Fitting a minibinder to ribosomal protein bS16

A site that mixes greasy and charged side chains poses a chemical problem: a binder must cover the hydrophobic surface without stranding charges away from water or a partner. Here that site belongs to small ribosomal subunit protein bS16 from Actinomycetota, and it spans helix, strands and a proline-rich loop. Every structure and binding outcome below is computed rather than measured.

Target sequence: MAVRLRLTRVGKKKQPTYRIVAADQRSPRDGRFIEIIGTYNPRAEPSAIKVNNTAAVKWLSQGAQPSERVRKLLELSGAWAAHTTGADAPEVFQVPEPEAAPEPTSEPVSAVASGSDA

Starting minibinder, 68 residues: SEAAENFAAAIYFLFYALRKAADYSVEDVKRDADVYIEKRYPGNPAKQAYMRREMYEIADIFYRSPDQ

Predicted structure:
């Protein structure tokens, strides 16, 4: 059984929630999964990205293949370094929302062109 | 660590942009990233250049490669 680590998007179009999942490579992207190893709900309070590094390293050690998106998230969480170099990583990594999040300085191109109600 | 926090900020920024993705291009995300970088690392052009390279790469990965 070949396992992939995938980032999936769930929830409504305007209200997405994201999960990092371990899934059989044959499963559809939005299909069944074996385990949830990370979550991000932007509407939660507090809003945070959570990654189960212990579970991620376990799957990587068994040969699971992360997508490019998941590989980058695991670099952030410390799981990738733990897997490749043996570096220490917290059992669960939680990233709080940055305090000084930027505001967009440009209008979305589509909104300007569509003439939508403002 | 501060390196981890900076990387996390880039990922949070990308998820922020993905919530707008229907009308947001990768170029729009990069423009907003430039604004964020200037506010976050004022007076540090070397750090700004490094973070821009990292955040642009992350934006490119997320926009060109829907999770497979």
């Amino acid at each position: 059984m070949a396992v992939r680590l995938r980032l999936t998007r769930v929830g409504k179009k305007k209200q997405p929630t994201y999960r990092i999942v371990a899934a059989d490579q044959r499963s559809p992207r939005d299909g069944r999964f074996i385990e949830i190893i990370g979550t991000y709900n932007p509407r939660a309070e507090p809003s945070a990205i959570k990654v189960n590094n212990t579970a991620a390293v376990k799957w990587l050690s068994q040969g699971a293949q992360p997508s490019e998106r998941v590989r980058k998230l695991l670099e952030l969480s410390g799981a990738w370094a733990a897997h490749t170099t043996g570096a220490d990583a917290p059992e669960v990594f939680q990233v709080p929302e940055p305090e000084a999040a930027p505001e967009p300085t440009s209008e979305p191109v589509s909104a300007v062109a569509s003439g939508s109600d403002a | 660590s501060e390196a981890a926090e900076n990387f996390a900020a880039a990922i949070y920024f990308l998820f922020y942009a993905l919530r707008k993705a229907a009308d947001y291009s990768v170029e729009d995300v990069k423009r907003d990233a430039d604004v964020y970088i200037e506010k976050r690392y004022p007076g540090n052009p070397a750090k700004q250049a490094y973070m821009r390279r990292e955040m642009y790469e992350i934006a490119d990965i997320f926009y060109r490669s829907p999770d497979q």

Each candidate is made from the template, the best design so far, and compared with it. Mutations always belong to the binder, and target residues are labelled as such.

Problem: Does Phe15Ile make the binder bind better?

Solution: No, it is predicted to bind worse. Phe15, on binder helix 1, rests against target Leu7, Tyr18, Tyr40 and Ile49. The candidate has no reliable bound model, but isoleucine may be too small to replace the ring.

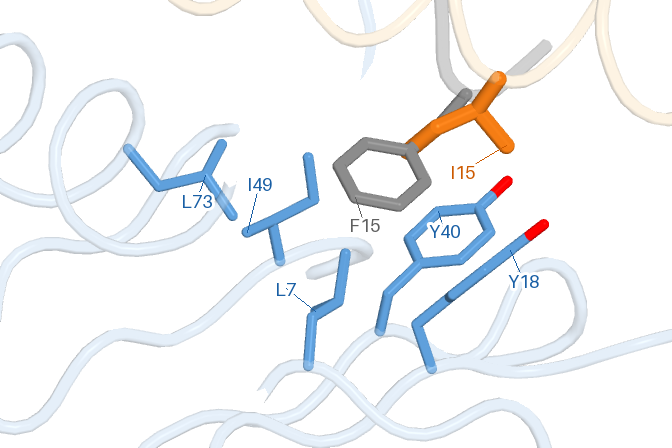
Phe15Ile, with the old side chain gray, the new one orange, and target Leu7, Tyr18, Tyr40, Ile49 and Leu73 blue. These views use one predicted model apiece and draw its polar contacts as dashes; the discussion ignores those that don't recur across predictions.

Problem: Does Tyr12Leu+Ile61Asn reduce affinity?

Solution: Yes, predicted affinity falls sharply. Tyr12 on helix 1 lies against target Tyr40, Ile49 and Pro96 to Pro98 and hydrogen-bonds to target backbone. Ile61 on helix 3 covers target Glu68, Arg69 and Lys72. Losing either set of contacts could be responsible, and the candidate cannot be placed confidently.

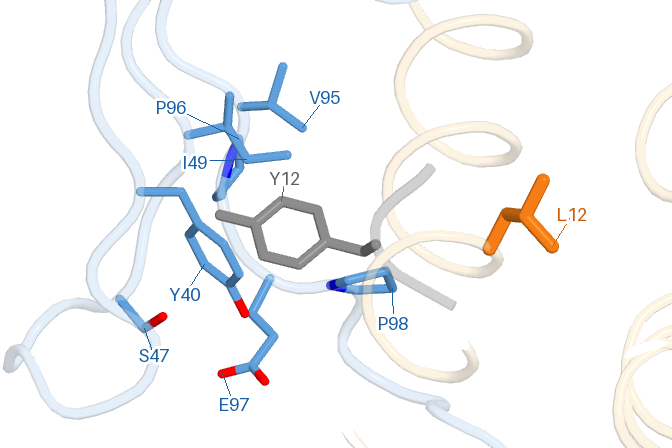
Tyr12Leu, overlaid on the template's pose, near target Tyr40, Ile49 and Pro96.

Problem: Does Phe13Trp+Phe15Tyr hold the target more firmly than the template does?

Solution: No, less firmly, according to the prediction. On helix 1, Phe13 touches target Pro102, while Phe15 occupies the hydrophobic strand surface. A larger ring at 13 or a buried hydroxyl at 15 might fit poorly, but no dependable model separates these possibilities.

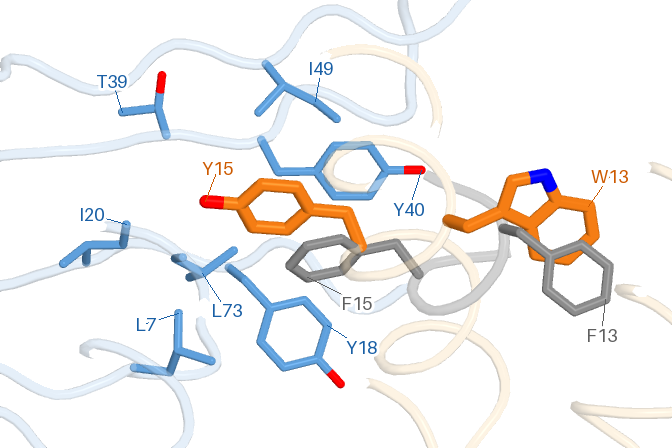
Phe13Trp+Phe15Tyr with target Leu7, Tyr18, Tyr40 and Ile49.

Problem: Would you expect Phe7Tyr+Asp67His to destabilise the complex?

Solution: Yes, the modelled complex is greatly destabilised and its arrangement uncertain. In the template, Phe7 on helix 1 meets target Leu76, and loop residue Asp67 hydrogen-bonds to target Ser67 and the backbone of target Leu7. Adding a hydroxyl beside leucine or removing the carboxylate could each be costly.

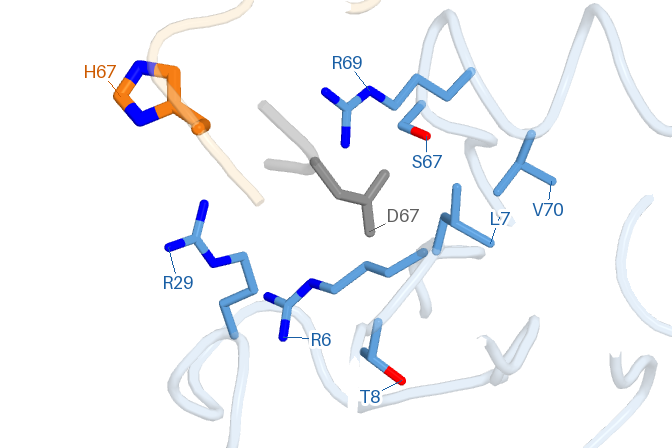
Asp67His, overlaid on the template's pose, near target Leu7, Arg29, Ser67 and Arg69.

Problem: Does Glu57Asp bind more tightly or more loosely than the template?

Solution: Neither; it is predicted to bind about as well. The shorter acid on helix 3 keeps the salt bridge to target Lys72, suggesting some freedom in length here. The starting design remains the template.

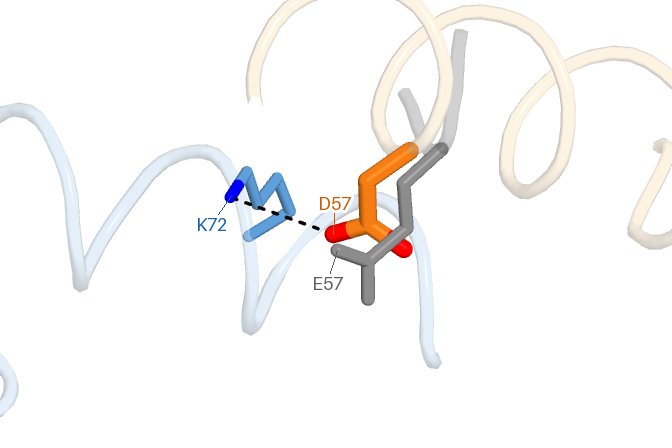
Glu57Asp beside target Lys72.

Problem: What happens to binding with Phe15Trp+Arg19Leu?

Solution: It is expected to go down. Arg19, a helical turn from Phe15, leans on target Pro16 and Pro42. Leucine may not reach them, or tryptophan may crowd the strand surface. Without a trustworthy bound model, both ideas remain conjecture.

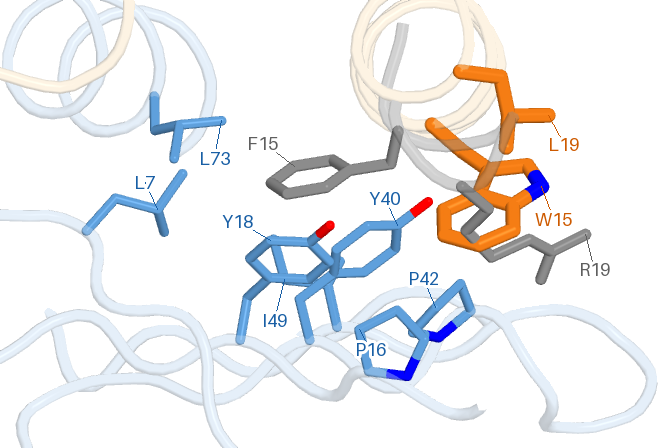
Phe15Trp+Arg19Leu with target Pro16, Tyr18, Tyr40 and Pro42.

Problem: Does Glu57Leu+Asp67Asn improve binding?

Solution: No, predicted binding is far worse, with no clear bound arrangement. Leucine cannot keep the salt bridge from helix 3 to target Lys72, and asparagine neutralises the loop carboxylate that hydrogen-bonds to the target. Either lost charge could matter.

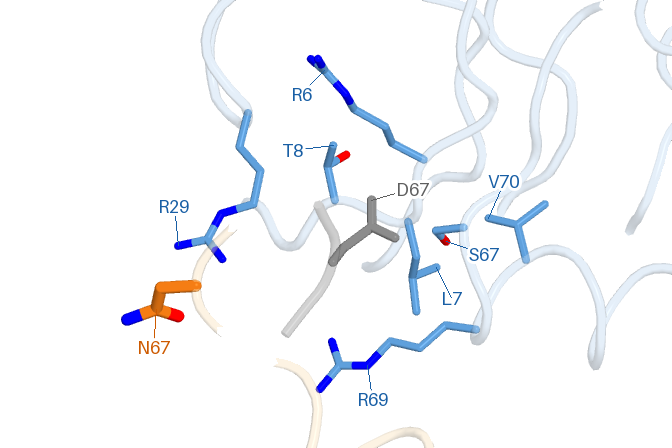
Asp67Asn, overlaid on the template's pose, near target Leu7, Arg29, Ser67 and Arg69.

Problem: Does Ala10Leu reduce affinity?

Solution: No, it raises predicted affinity greatly. Ala10 on helix 1 makes no consistent target contact, whereas leucine reaches target Leu76, probably burying more hydrophobic surface. Binder Ile11, Leu14 and Arg19 also gain contacts with target Phe93, Leu73 and Tyr18, respectively, although binder Tyr12 loses its hydrogen bonds to the backbone of target Ser47 and Ala48. This candidate becomes the template.

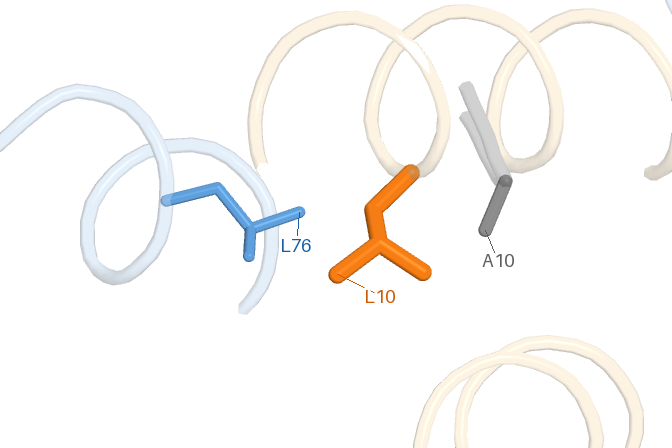
Ala10Leu beside target Leu76.

Problem: Does Glu54Tyr+Pro66Trp leave the target more firmly bound?

Solution: No, much less firmly in the prediction. In the template, Glu54 on helix 3 pairs with target Lys72, and the backbone of loop residue Pro66 hydrogen-bonds to target Arg69. The candidate's placement is unreliable, but the lost charge or a reshaped loop could be responsible.

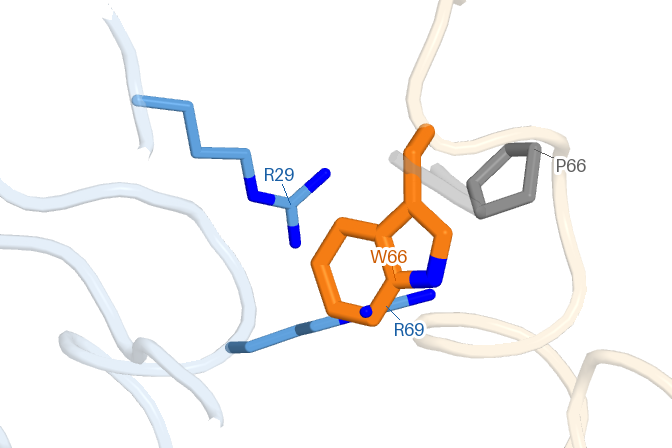
Pro66Trp, overlaid on the template's pose, near target Arg29 and Arg69.

Problem: Would you expect Leu10Ser to destabilise the complex?

Solution: Yes, the complex is predicted to be less stable. Small, polar serine loses hold of target Leu76, and a new contact between binder Phe7 and target Phe93 does not compensate. Like alanine, serine seems too short for this helix 1 position, so Leu10 stays.

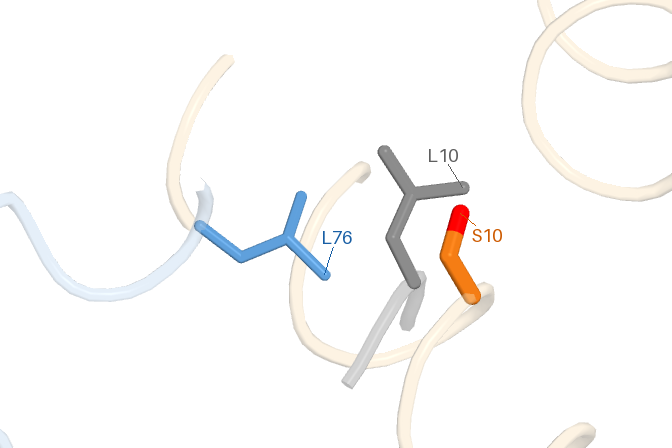
Leu10Ser beside target Leu76.

Problem: Does Ile11Asn bind more tightly or more loosely?

Solution: Far more loosely, as computed. Ile11 on helix 1 nestles among target Ile49, Leu76 and Phe93. No convincing bound model emerges, but an amide there would probably give up water without finding good hydrogen-bond partners.

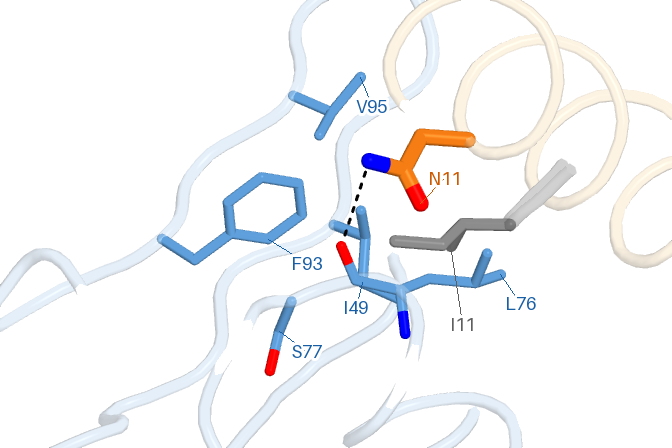
Ile11Asn with target Ile49, Leu76 and Phe93.

Problem: What happens to binding with Phe62Ile?

Solution: It is predicted to go up. Both residues, on helix 3, touch target Arg69 and hydrogen-bond to it through their backbone, so local contacts do not explain the gain. The smaller side chain may let the binder settle differently: Leu18 now meets target Arg69 and binder Val35 meets target Thr105, while binder Tyr12 and Arg19 lose target Glu97 and Tyr18, respectively. The mutation joins the template.

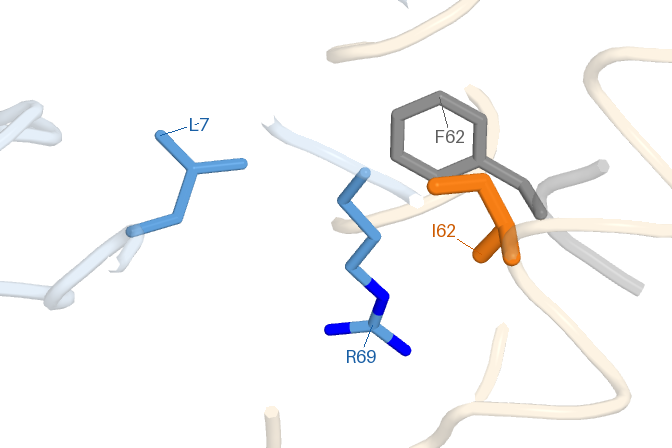
Phe62Ile with target Leu7 and Arg69.

Problem: Does Phe15Asn make the binder bind better?

Solution: No, predicted binding is far worse, and the candidate cannot be positioned with confidence. Phe15 in this template contacts target Leu7, Tyr18, Tyr40 and Leu73. Asparagine is probably both too small and too polar for that patch.

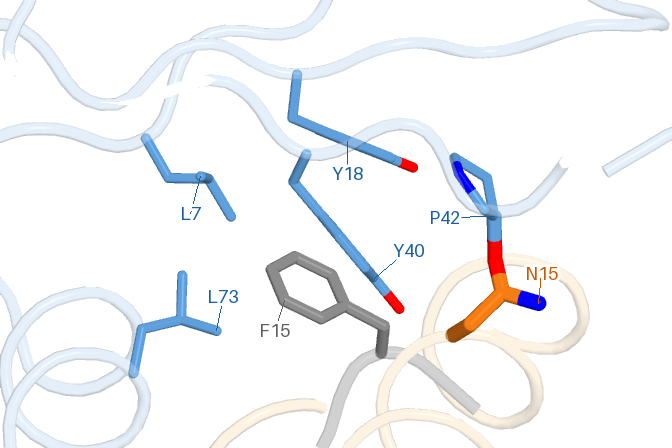
Phe15Asn with target Leu7, Tyr18, Tyr40 and Leu73.

Problem: Does Phe15Met reduce affinity?

Solution: Yes, modelled affinity drops. Methionine keeps target Tyr40 and Leu73 but loses target Leu7 and Tyr18, while binder Leu14 gains target Lys72. Hydrophobicity alone seems insufficient, since the flexible chain covers less of the patch than the flat ring does.

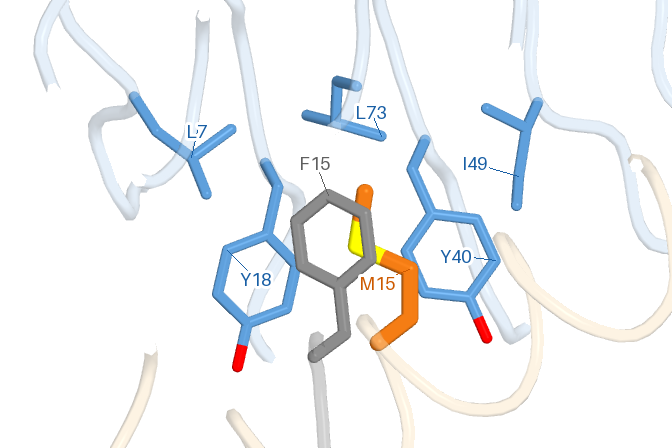
Phe15Met with target Leu7, Tyr18, Tyr40 and Leu73.

Problem: Does Ile61Lys hold the target more firmly than the template does?

Solution: No, the predicted hold is much weaker. Ile61 on helix 3 lies against target Glu68, Arg69 and Lys72, presumably along their hydrocarbon stems. Lysine would bring positive charge close to the two basic residues, so repulsion is plausible, though the bound arrangement is uncertain.

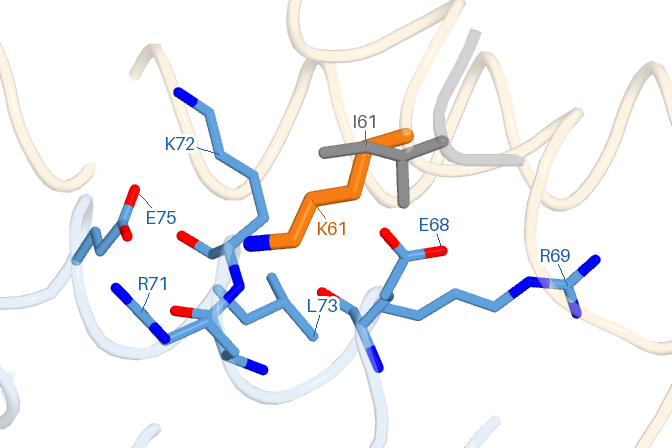
Ile61Lys, overlaid on the template's pose, near target Glu68, Arg69 and Lys72.

Problem: Would you expect Arg64Val+Asp67Glu to destabilise the complex?

Solution: Yes, the computed loss of stability is large. Valine on helix 3 gives up the salt bridge to target Glu68 and makes no lasting contact in return. Binder Asp67 only grazes target Arg29 and Arg69 in this template, and glutamate brushes these and nearby residues just as lightly. The lost bridge is a plausible cause, but neither mutation is tested alone.

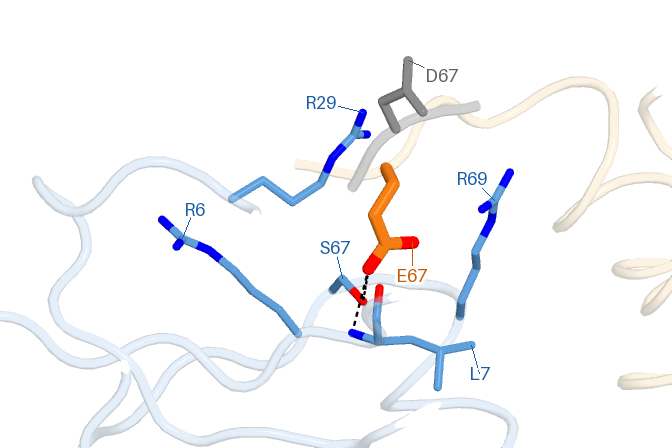
Asp67Glu with target Arg6, Leu7, Arg29, Ser67 and Arg69.

Problem: Does Phe7Ala+Ile11Leu bind more tightly or more loosely?

Solution: More tightly, according to the prediction. On helix 1, position 7 trades target Leu76 for target Phe93. Leu11 keeps target Leu73, Leu76 and Phe93 but releases target Ile49, and binder Arg19 gains target Tyr40. Less bulk and different branching may seat the helix better, though neither mutation can take the credit alone. Both enter the template.

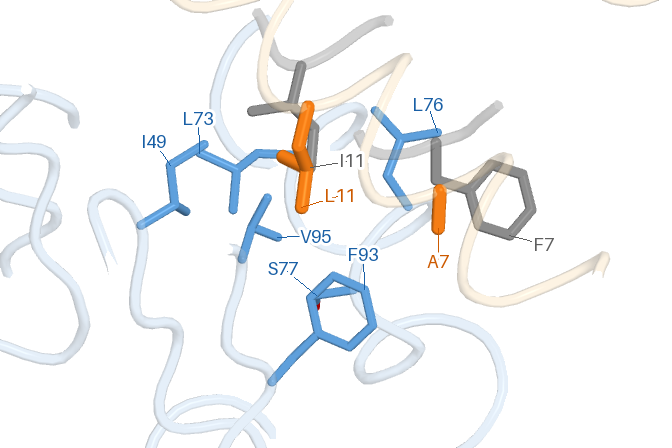
Phe7Ala+Ile11Leu with target Ile49, Leu73, Leu76 and Phe93.

Problem: What happens to binding with Leu11Tyr?

Solution: It is expected to fall steeply. Tyrosine additionally reaches target Ile49, Val51 and Val95 and hydrogen-bonds to the backbone of target Leu73. However, binder Ala8, Tyr16 and Arg19 lose target Val95, Pro102 and Tyr40, respectively, and binder Glu57 comes near the like-charged target Glu75. The ring may wedge helix 1 out of position, costing more elsewhere than it gains locally.

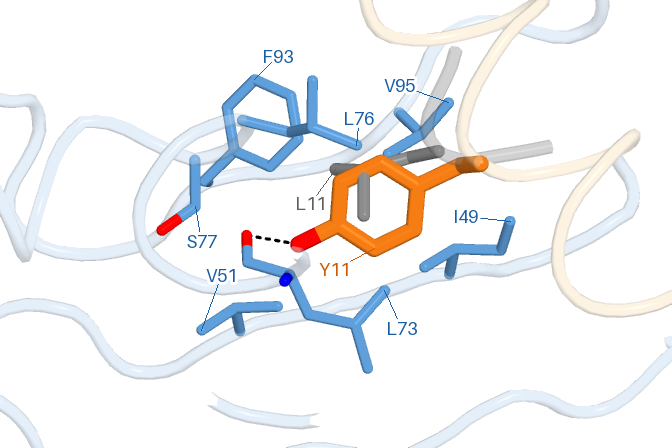
Leu11Tyr with target Ile49, Val51, Leu73, Leu76 and Phe93.

Problem: Does Lys20Met improve binding?

Solution: No, predicted binding stays about the same. Either side chain on helix 1 only skims target Pro104, suggesting a peripheral position. Binder Tyr12 gains contacts with target Tyr40, Val95 and Pro96, while binder Arg19 loses its packing against target Tyr40. The template keeps Lys20.

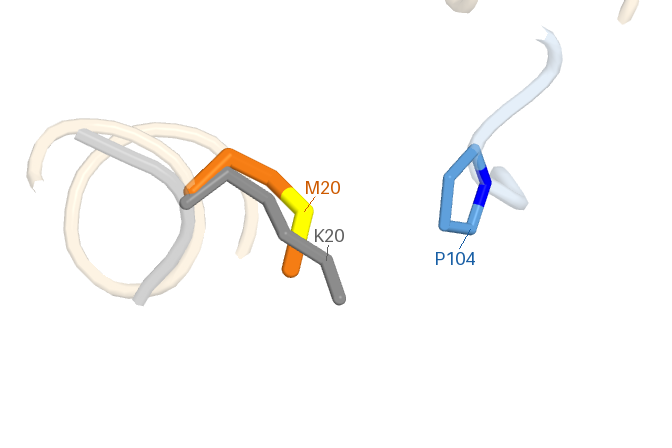
Lys20Met beside target Pro104.

The best design overall carries Phe7Ala+Ala10Leu+Ile11Leu+Phe62Ile. It is predicted to bind far better than the starting design, and its interface is modelled with confidence.

Final sequence: SEAAENAAALLYFLFYALRKAADYSVEDVKRDADVYIEKRYPGNPAKQAYMRREMYEIADIIYRSPDQ

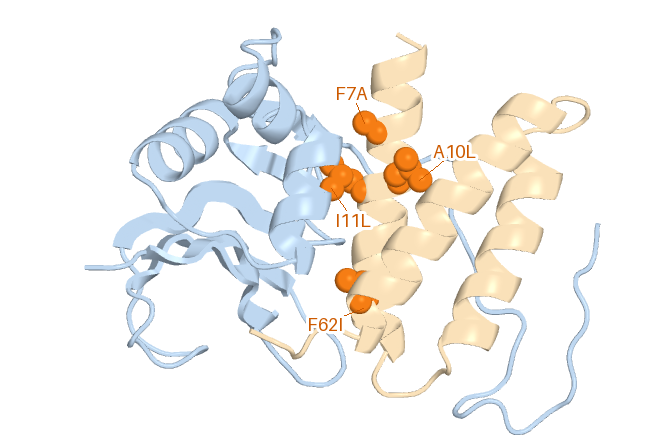
The final complex, with the target pale blue, the binder pale orange and the side chains that differ from the start as orange spheres.

The predictions favor a closely fitted hydrophobic face on binder helix 1. That means leucine at 10 to reach target Leu76, a medium aliphatic residue at 11 (leucine does best, paired with alanine at 7), and phenylalanine at 15 against the target's strands. In the final model, binder Tyr12, Tyr16, Tyr24 and Tyr36 line the target's proline-rich loop, although none is tested alone.

On helix 3, the predictions favor isoleucine at 61 and 62 against target Arg69. Complementary charges surround them: binder Glu54 and either acid at 57 face target Lys72, binder Arg64 faces target Glu68, and the binder's loop residue Asp67 faces target Arg69. These charges seem worth keeping, though the evidence for that comes from paired mutations.

The predictions disfavor small residues at 10, asparagine or tyrosine at 11, every tested replacement for Phe15, and lysine at 61. They also caution against adding bulk for local contacts when it loosens the rest of the interface.